Scientist: The target is a DUF2147 domain-containing protein from Fulvitalea axinellae: MRNFLSVFFVLFASVSFAGNPKSKGIAGQWDIKGQNYTAIYQMDAYRGKYYGRLIEYTQAGKTIKGGKEDYFISDVQKSKGGGFIGKFYTPDGKEHKFTLTWKSDTELEAKIDIGGKISVEQWTKRK

The starting antibody Fv, numbered sequentially along each chain, is: VH: EVQLVESGGGLVQPGGSLRLSCAASGFSLSFLPMSWVRQAPGKGLEWVSVIRGFDRTLYADSVKGRFTISRHNSKNTLYLQMNSLRAEDTAVYYCARGYFGSNVWGQGTTVTVSS VL: DIVMTQSPSFLSASVGDRVTITCRASQGISDSSLAWYQQKPGKAPKLLIYAADILQSGVPSRFSGSGSGTEFTLTISSLQPEDFATYYCQQRDDDGRLTFGQGTKLEIK

Predicted complex (target, then binder):
Amino acid sequence: MRNFLSVFFVLFASVSFAGNPKSKGIAGQWDIKGQNYTAIYQMDAYRGKYYGRLIEYTQAGKTIKGGKEDYFISDVQKSKGGGFIGKFYTPDGKEHKFTLTWKSDTELEAKIDIGGKISVEQWTKRK
Amino acid sequence: EVQLVESGGGLVQPGGSLRLSCAASGFSLSFLPMSWVRQAPGKGLEWVSVIRGFDRTLYADSVKGRFTISRHNSKNTLYLQMNSLRAEDTAVYYCARGYFGSNVWGQGTTVTVSS
Amino acid sequence: DIVMTQSPSFLSASVGDRVTITCRASQGISDSSLAWYQQKPGKAPKLLIYAADILQSGVPSRFSGSGSGTEFTLTISSLQPEDFATYYCQQRDDDGRLTFGQGTKLEIK
Repeated sequence: MRNFLSVFFVLFASVSFAGNPKSKGIAGQWDIKGQNYTAIYQMDAYRGKYYGRLIEYTQAGKTIKGGKEDYFISDVQKSKGGGFIGKFYTPDGKEHKFTLTWKSDTELEAKIDIGGKISVEQWTKRK
Repeated sequence: EVQLVESGGGLVQPGGSLRLSCAASGFSLSFLPMSWVRQAPGKGLEWVSVIRGFDRTLYADSVKGRFTISRHNSKNTLYLQMNSLRAEDTAVYYCARGYFGSNVWGQGTTVTVSS
Repeated sequence: DIVMTQSPSFLSASVGDRVTITCRASQGISDSSLAWYQQKPGKAPKLLIYAADILQSGVPSRFSGSGSGTEFTLTISSLQPEDFATYYCQQRDDDGRLTFGQGTKLEIK
């Protein structure tokens, strides 16, 4: 009965960075489209890795705002294939591997391995 | 699997110091928000401190200037340094991880401040 | 500073009863900032509900949350023996500061 996304939630807001045109970094805000939800994630760079927090999450017409410090994506780093690999935390505290693959200069596809099932999100860089 | 274990509680005199530890297993506590919450005997829950992304910290007014939260990433351990202890600091101290709510808690460690 | 006030402070009920506990915030808060916890003697609190109405993984469906603004409610639809405990609401502000209600002790009648 439980909606997958009512289970996944973590946090916080900070100022946007101007993008760095010289790198394929992922810092900044991203519009997220999942199976039956949308969200906004903030990706922050810290000590050579990226960390992601929820700005907001919308499902079935209800919007939940993330807190400033609720990081649920951690240790994201470049992978051999030019994308990224990292860790995704569900609200029950479990850690899941996930990957980001470039689809264009401003679009990523996320695949999250939750108990052997792949959940997919489309990430679009916000202006 | 995912677990938090506090240690370092004990009996201490007013004005004394004590350092609590919270060892995490099954996840990395690096960058994730981690809190200390205490409960005095027979009383409700009271938030003490949080360490957040970029190692930013925040404290309850009752402990500000006396307590310091920190973490050691390679040891995967959260700390609470408690100085200038007072009788009203007597409590069970829990560490917790979460975002909208604390979804992982330790079992607690008891601090008793008595003259 | 936001104050969270629970009512009632004590509740006596029988197995099978429908139980309602109310949490009132001293000013309007976002639904996303509100959580409910269960605590049994000698144990750490356990998260039941976050974001006002989202059930934490592994929590029985007899628990539900509702409300918005300044008034929030935890409901147990059919009380079980294991539900006798103390219940806390909690608000988390934008900076990560937590504020707990004073608690509601639920006793067997």

All structures and binding effects here are predicted, not measured.

What do heavy F31G and F100E do together?

Colleague: Heavy F31 rests against target Y46, Y51 and Y71, and heavy F100 against target L54, I64 and G66. The variant is predicted to bind far more weakly, with no reliable placement. Removing one ring and putting a charge by a hydrophobic patch probably costs too much packing.

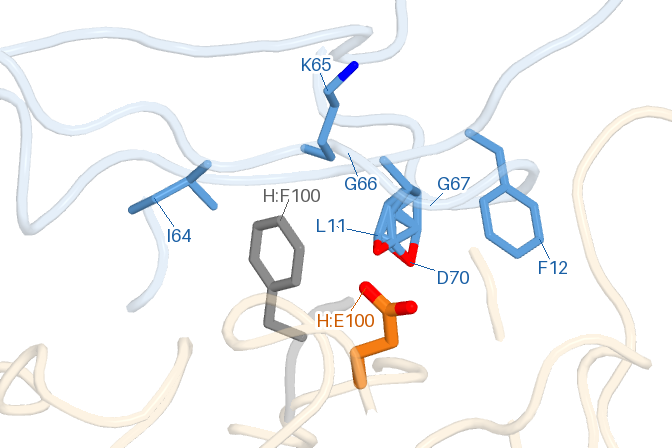
Heavy F100E overlaid on the earlier pose near target I64, G66 and D70, with the old side chain gray, the new one orange and target residues blue. Throughout, dashed lines are the polar contacts of just the one model drawn; only those that persist from model to model count as bonds in the text.

Scientist: What about heavy G53S with light D95M?

Colleague: The heavy G53 backbone hydrogen-bonds to target E69, while light D95 grazes target K68 and E69. The pair comes out ahead in the prediction and becomes the current lead. In a shifted pose, both new residues brush target E69. Heavy Y99 gains a hydrogen bond to the target Y71 backbone, though heavy R52 loses its salt bridge to target E69. Removing a negative charge near that glutamate may help, but neither mutation is isolated.

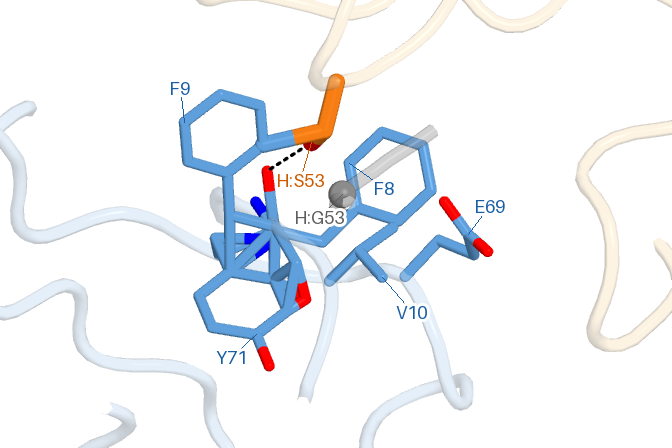
Heavy G53S beside target E69 and Y71.

Scientist: And adding heavy F31W and light A51D?

Colleague: Heavy F31 now meets target Y51, S74 and Y89. Light A51 touches target I64, and its backbone hydrogen-bonds to target K62. The modelled interaction gets much weaker, and the pose is uncertain. Tryptophan may be too bulky, or aspartate too polar beside isoleucine.

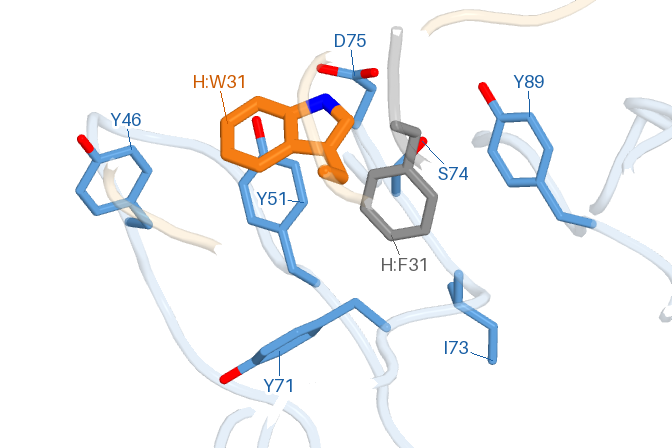
Heavy F31W among target Y51, Y71, S74 and Y89.

Scientist: How do heavy F54V and F100Q fare?

Colleague: Heavy F54 lies against target Y46, and heavy F100 covers target L54, I64 and G66. The pair is expected to hurt badly. Valine keeps its neighbor, but glutamine only skims target L54, and heavy Y99 loses its new hydrogen bond. Uncovering the hydrophobic patch is a plausible cause.

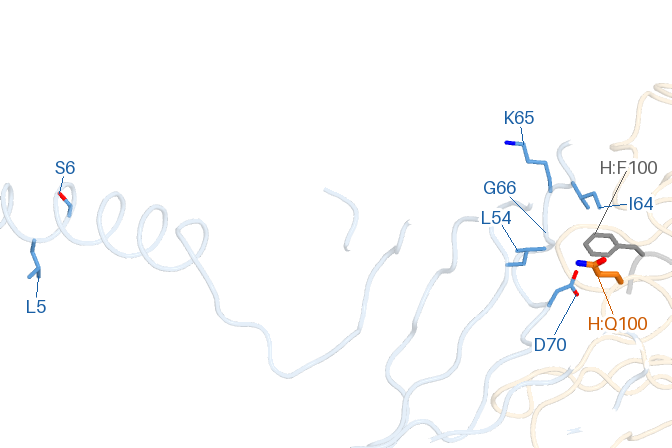
Heavy F100Q near target L54, I64 and G66.

Scientist: What happens with heavy F31V and light D94Y?

Colleague: Heavy F31 sits against target Y51, S74 and Y89, and light D94 against target K68. This trial comes out far behind in the prediction. There is no dependable pose to explain it, though valine has less reach and tyrosine removes a charge suited to lysine.

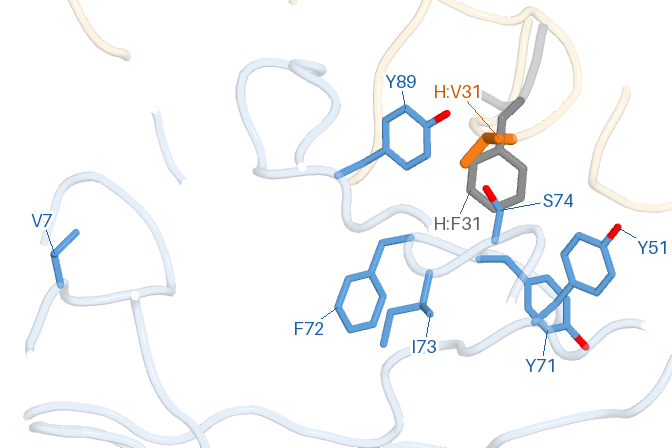
Heavy F31V with target Y51, S74 and Y89.

Scientist: And heavy F54Y alone?

Colleague: That CDR-H2 phenylalanine contacts target Y46. Tyrosine is predicted to improve binding and joins the current lead. It keeps that contact while the pose shifts, bringing heavy F27, L32 and P33 against target Y89, Y71 and E69, respectively. Heavy Y99 loses its bond to the target backbone, but the broader packing may outweigh that.

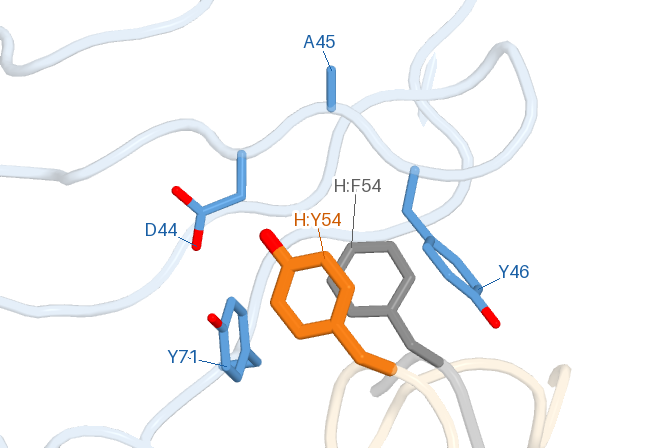
Heavy F54Y near target D44 and Y46, with the old binder overlaid on the new pose.

Scientist: Suppose heavy F31S accompanies the reversal, heavy Y54F?

Colleague: Heavy F31 is back among target Y46, Y51 and Y71, and heavy Y54 touches target Y46. Predicted binding is much weaker. Serine makes only glancing contacts, heavy F54 takes over those tyrosines, and the packing just gained disappears. Both mutations may contribute.

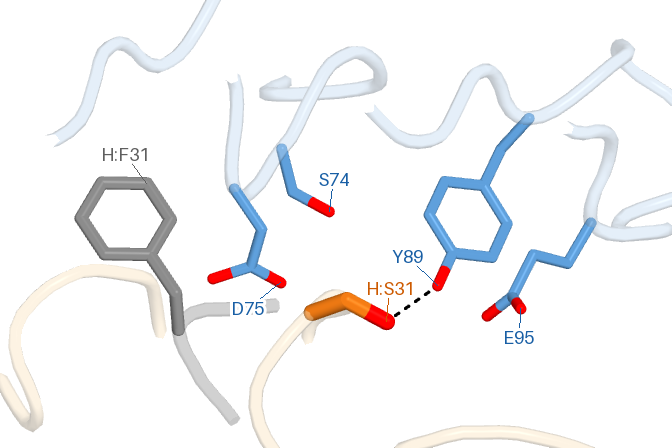
Heavy F31S near target S74, D75 and Y89, with the old binder overlaid on the new pose.

Scientist: What about light Y50R and G96P?

Colleague: Light Y50, in the framework, leans on target P91, and light G96 grazes target E69. The pair is predicted to impair binding. Arginine hardly reaches target P91, proline has no lasting contact, and salt bridges from heavy D55 to target R47 and light R92 to target D70 vanish. The lost ring or a stiffer CDR-L3 could be responsible.

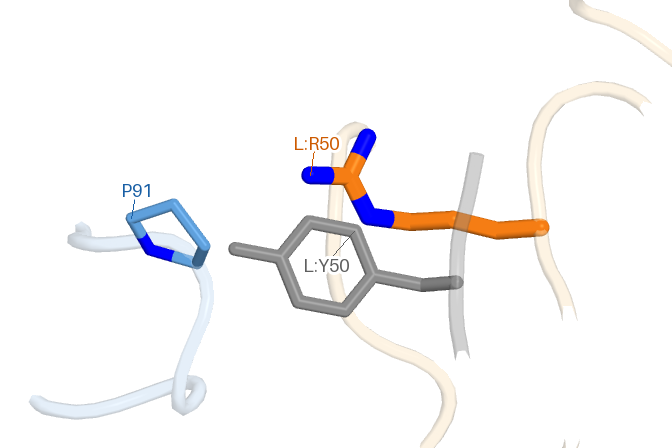
Light Y50R beside target P91.

Scientist: And heavy F31L with light Y50G?

Colleague: The old rings meet the target's tyrosine cluster and P91, respectively. The modelled interaction gets far weaker. Leucine still reaches the cluster, but glycine holds no contact. Despite new contacts elsewhere, heavy D55 loses target Y46 and R47, and heavy F27 leaves target Y89. The cost may lie in this rearrangement, which either mutation could cause.

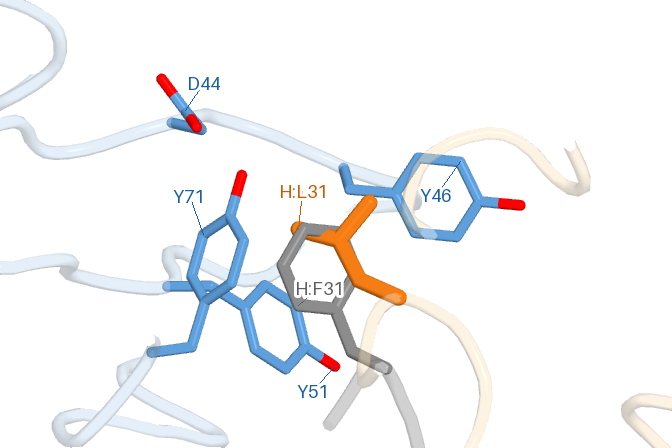
Heavy F31L among target Y46, Y51 and Y71.

Scientist: What do heavy Y99F and light M95L give?

Colleague: Heavy Y99, in CDR-H3, contacts target D70, F72 and P91, while light M95 brushes target E69. The variant is predicted to bind more tightly and becomes the current lead. Phenylalanine keeps those partners and adds target Y89 and T90, while leucine stays peripheral. Dropping the hydroxyl may let the ring settle closer, though leucine could contribute too.

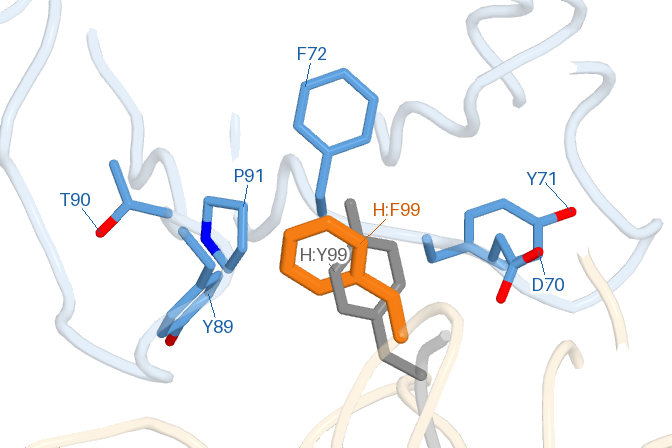
Heavy Y99F near target F72, Y89, T90 and P91, with the old binder overlaid on the new pose.

Scientist: How about heavy R56W with light Y50H?

Colleague: Heavy R56 forms a salt bridge with target E69, and light Y50 rests on target P91. These mutations are expected to hurt greatly. Histidine keeps its contact, but tryptophan finds no stable partner, and heavy L32 and F99 lose some packing. The missing charge pair is a likely contributor.

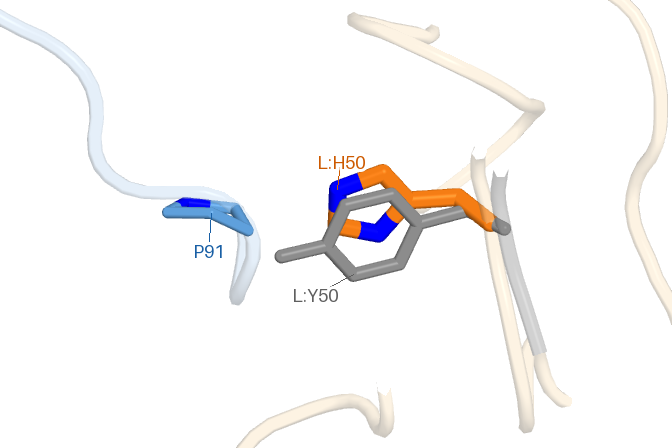
Light Y50H beside target P91.

Scientist: And heavy D55Y by itself?

Colleague: The aspartate hydrogen-bonds to target Y46. Tyrosine comes out far behind in the prediction, with no trustworthy pose. The site may need a small, charged hydrogen-bond acceptor.

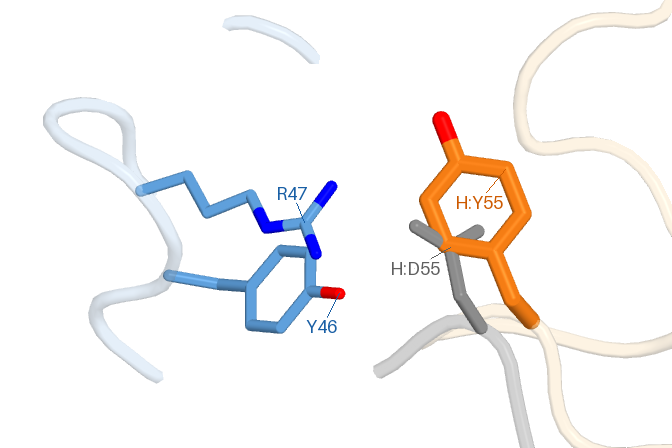
Heavy D55Y near target Y46 and R47.

Scientist: What does heavy R52Y do?

Colleague: In the current lead, heavy R52 lies along target E69 and again forms a salt bridge with it. The mutation is predicted to impair binding severely. Tyrosine still touches the glutamate but cannot pair with its charge, which probably matters. Heavy D55 also loses its hydrogen bond, and heavy F99 changes partners.

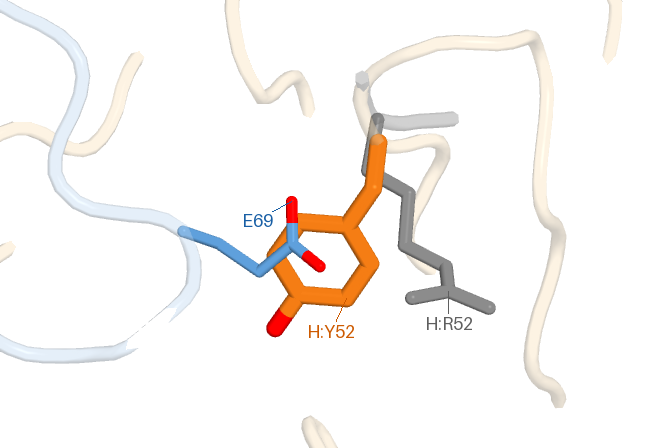
Heavy R52Y beside target E69.

Scientist: And heavy R52N?

Colleague: It replaces the same arginine paired with target E69, and the modelled interaction gets much weaker. Asparagine keeps contact without the salt bridge, while heavy D55 loses target Y46 and light D94 loses target K68. With large and small neutral replacements both behind, the positive charge seems important.

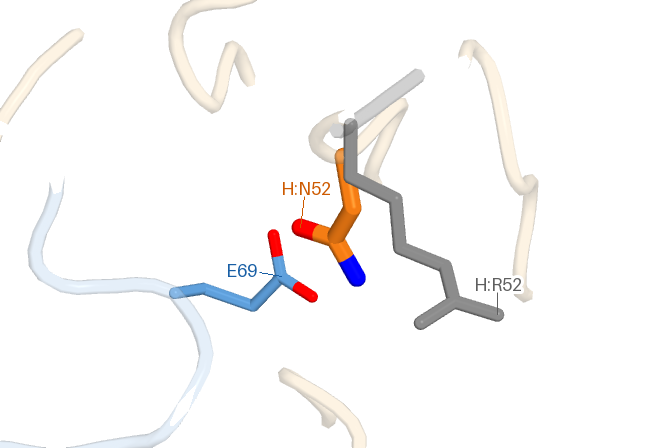
Heavy R52N beside target E69.

Scientist: Which design is best overall?

Colleague: The one carrying heavy G53S, F54Y and Y99F plus light D95L, predicted to bind far more tightly than the start: VH: EVQLVESGGGLVQPGGSLRLSCAASGFSLSFLPMSWVRQAPGKGLEWVSVIRSYDRTLYADSVKGRFTISRHNSKNTLYLQMNSLRAEDTAVYYCARGFFGSNVWGQGTTVTVSS VL: DIVMTQSPSFLSASVGDRVTITCRASQGISDSSLAWYQQKPGKAPKLLIYAADILQSGVPSRFSGSGSGTEFTLTISSLQPEDFATYYCQQRDDLGRLTFGQGTKLEIK

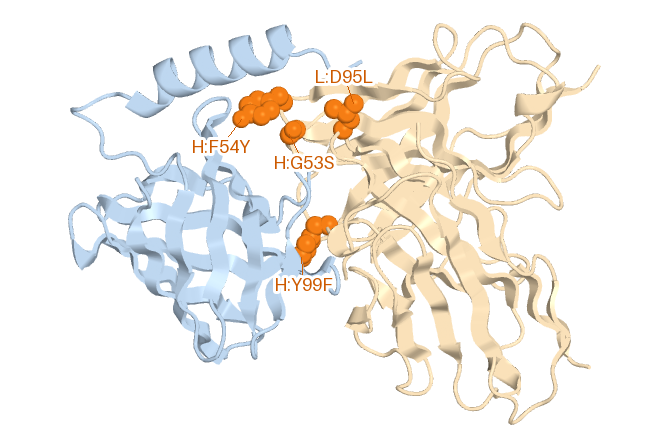
The final complex, with the target pale blue, the binder pale orange and side chains that differ from the start as orange spheres.

Scientist: So what does this target want from a binder?

Colleague: The predictions favor positive charges facing its acidic loop: heavy R52 and R56 at target E69, and light R92 at target D70. Around them they favor rings, with heavy F31 in the target's tyrosine cluster, heavy Y54 on target Y46, heavy F100 on target L54 and I64, and heavy F99 and light Y50 on target P91. Small polar residues supply hydrogen bonds, heavy D55 to target Y46 and heavy S53 to target E69, while light 95 can be uncharged.

They disfavor neutralizing heavy R52 or putting tyrosine at heavy 55. Replacing heavy F31, R56 or F100, or light Y50, also looks risky, although that evidence comes only from paired mutations.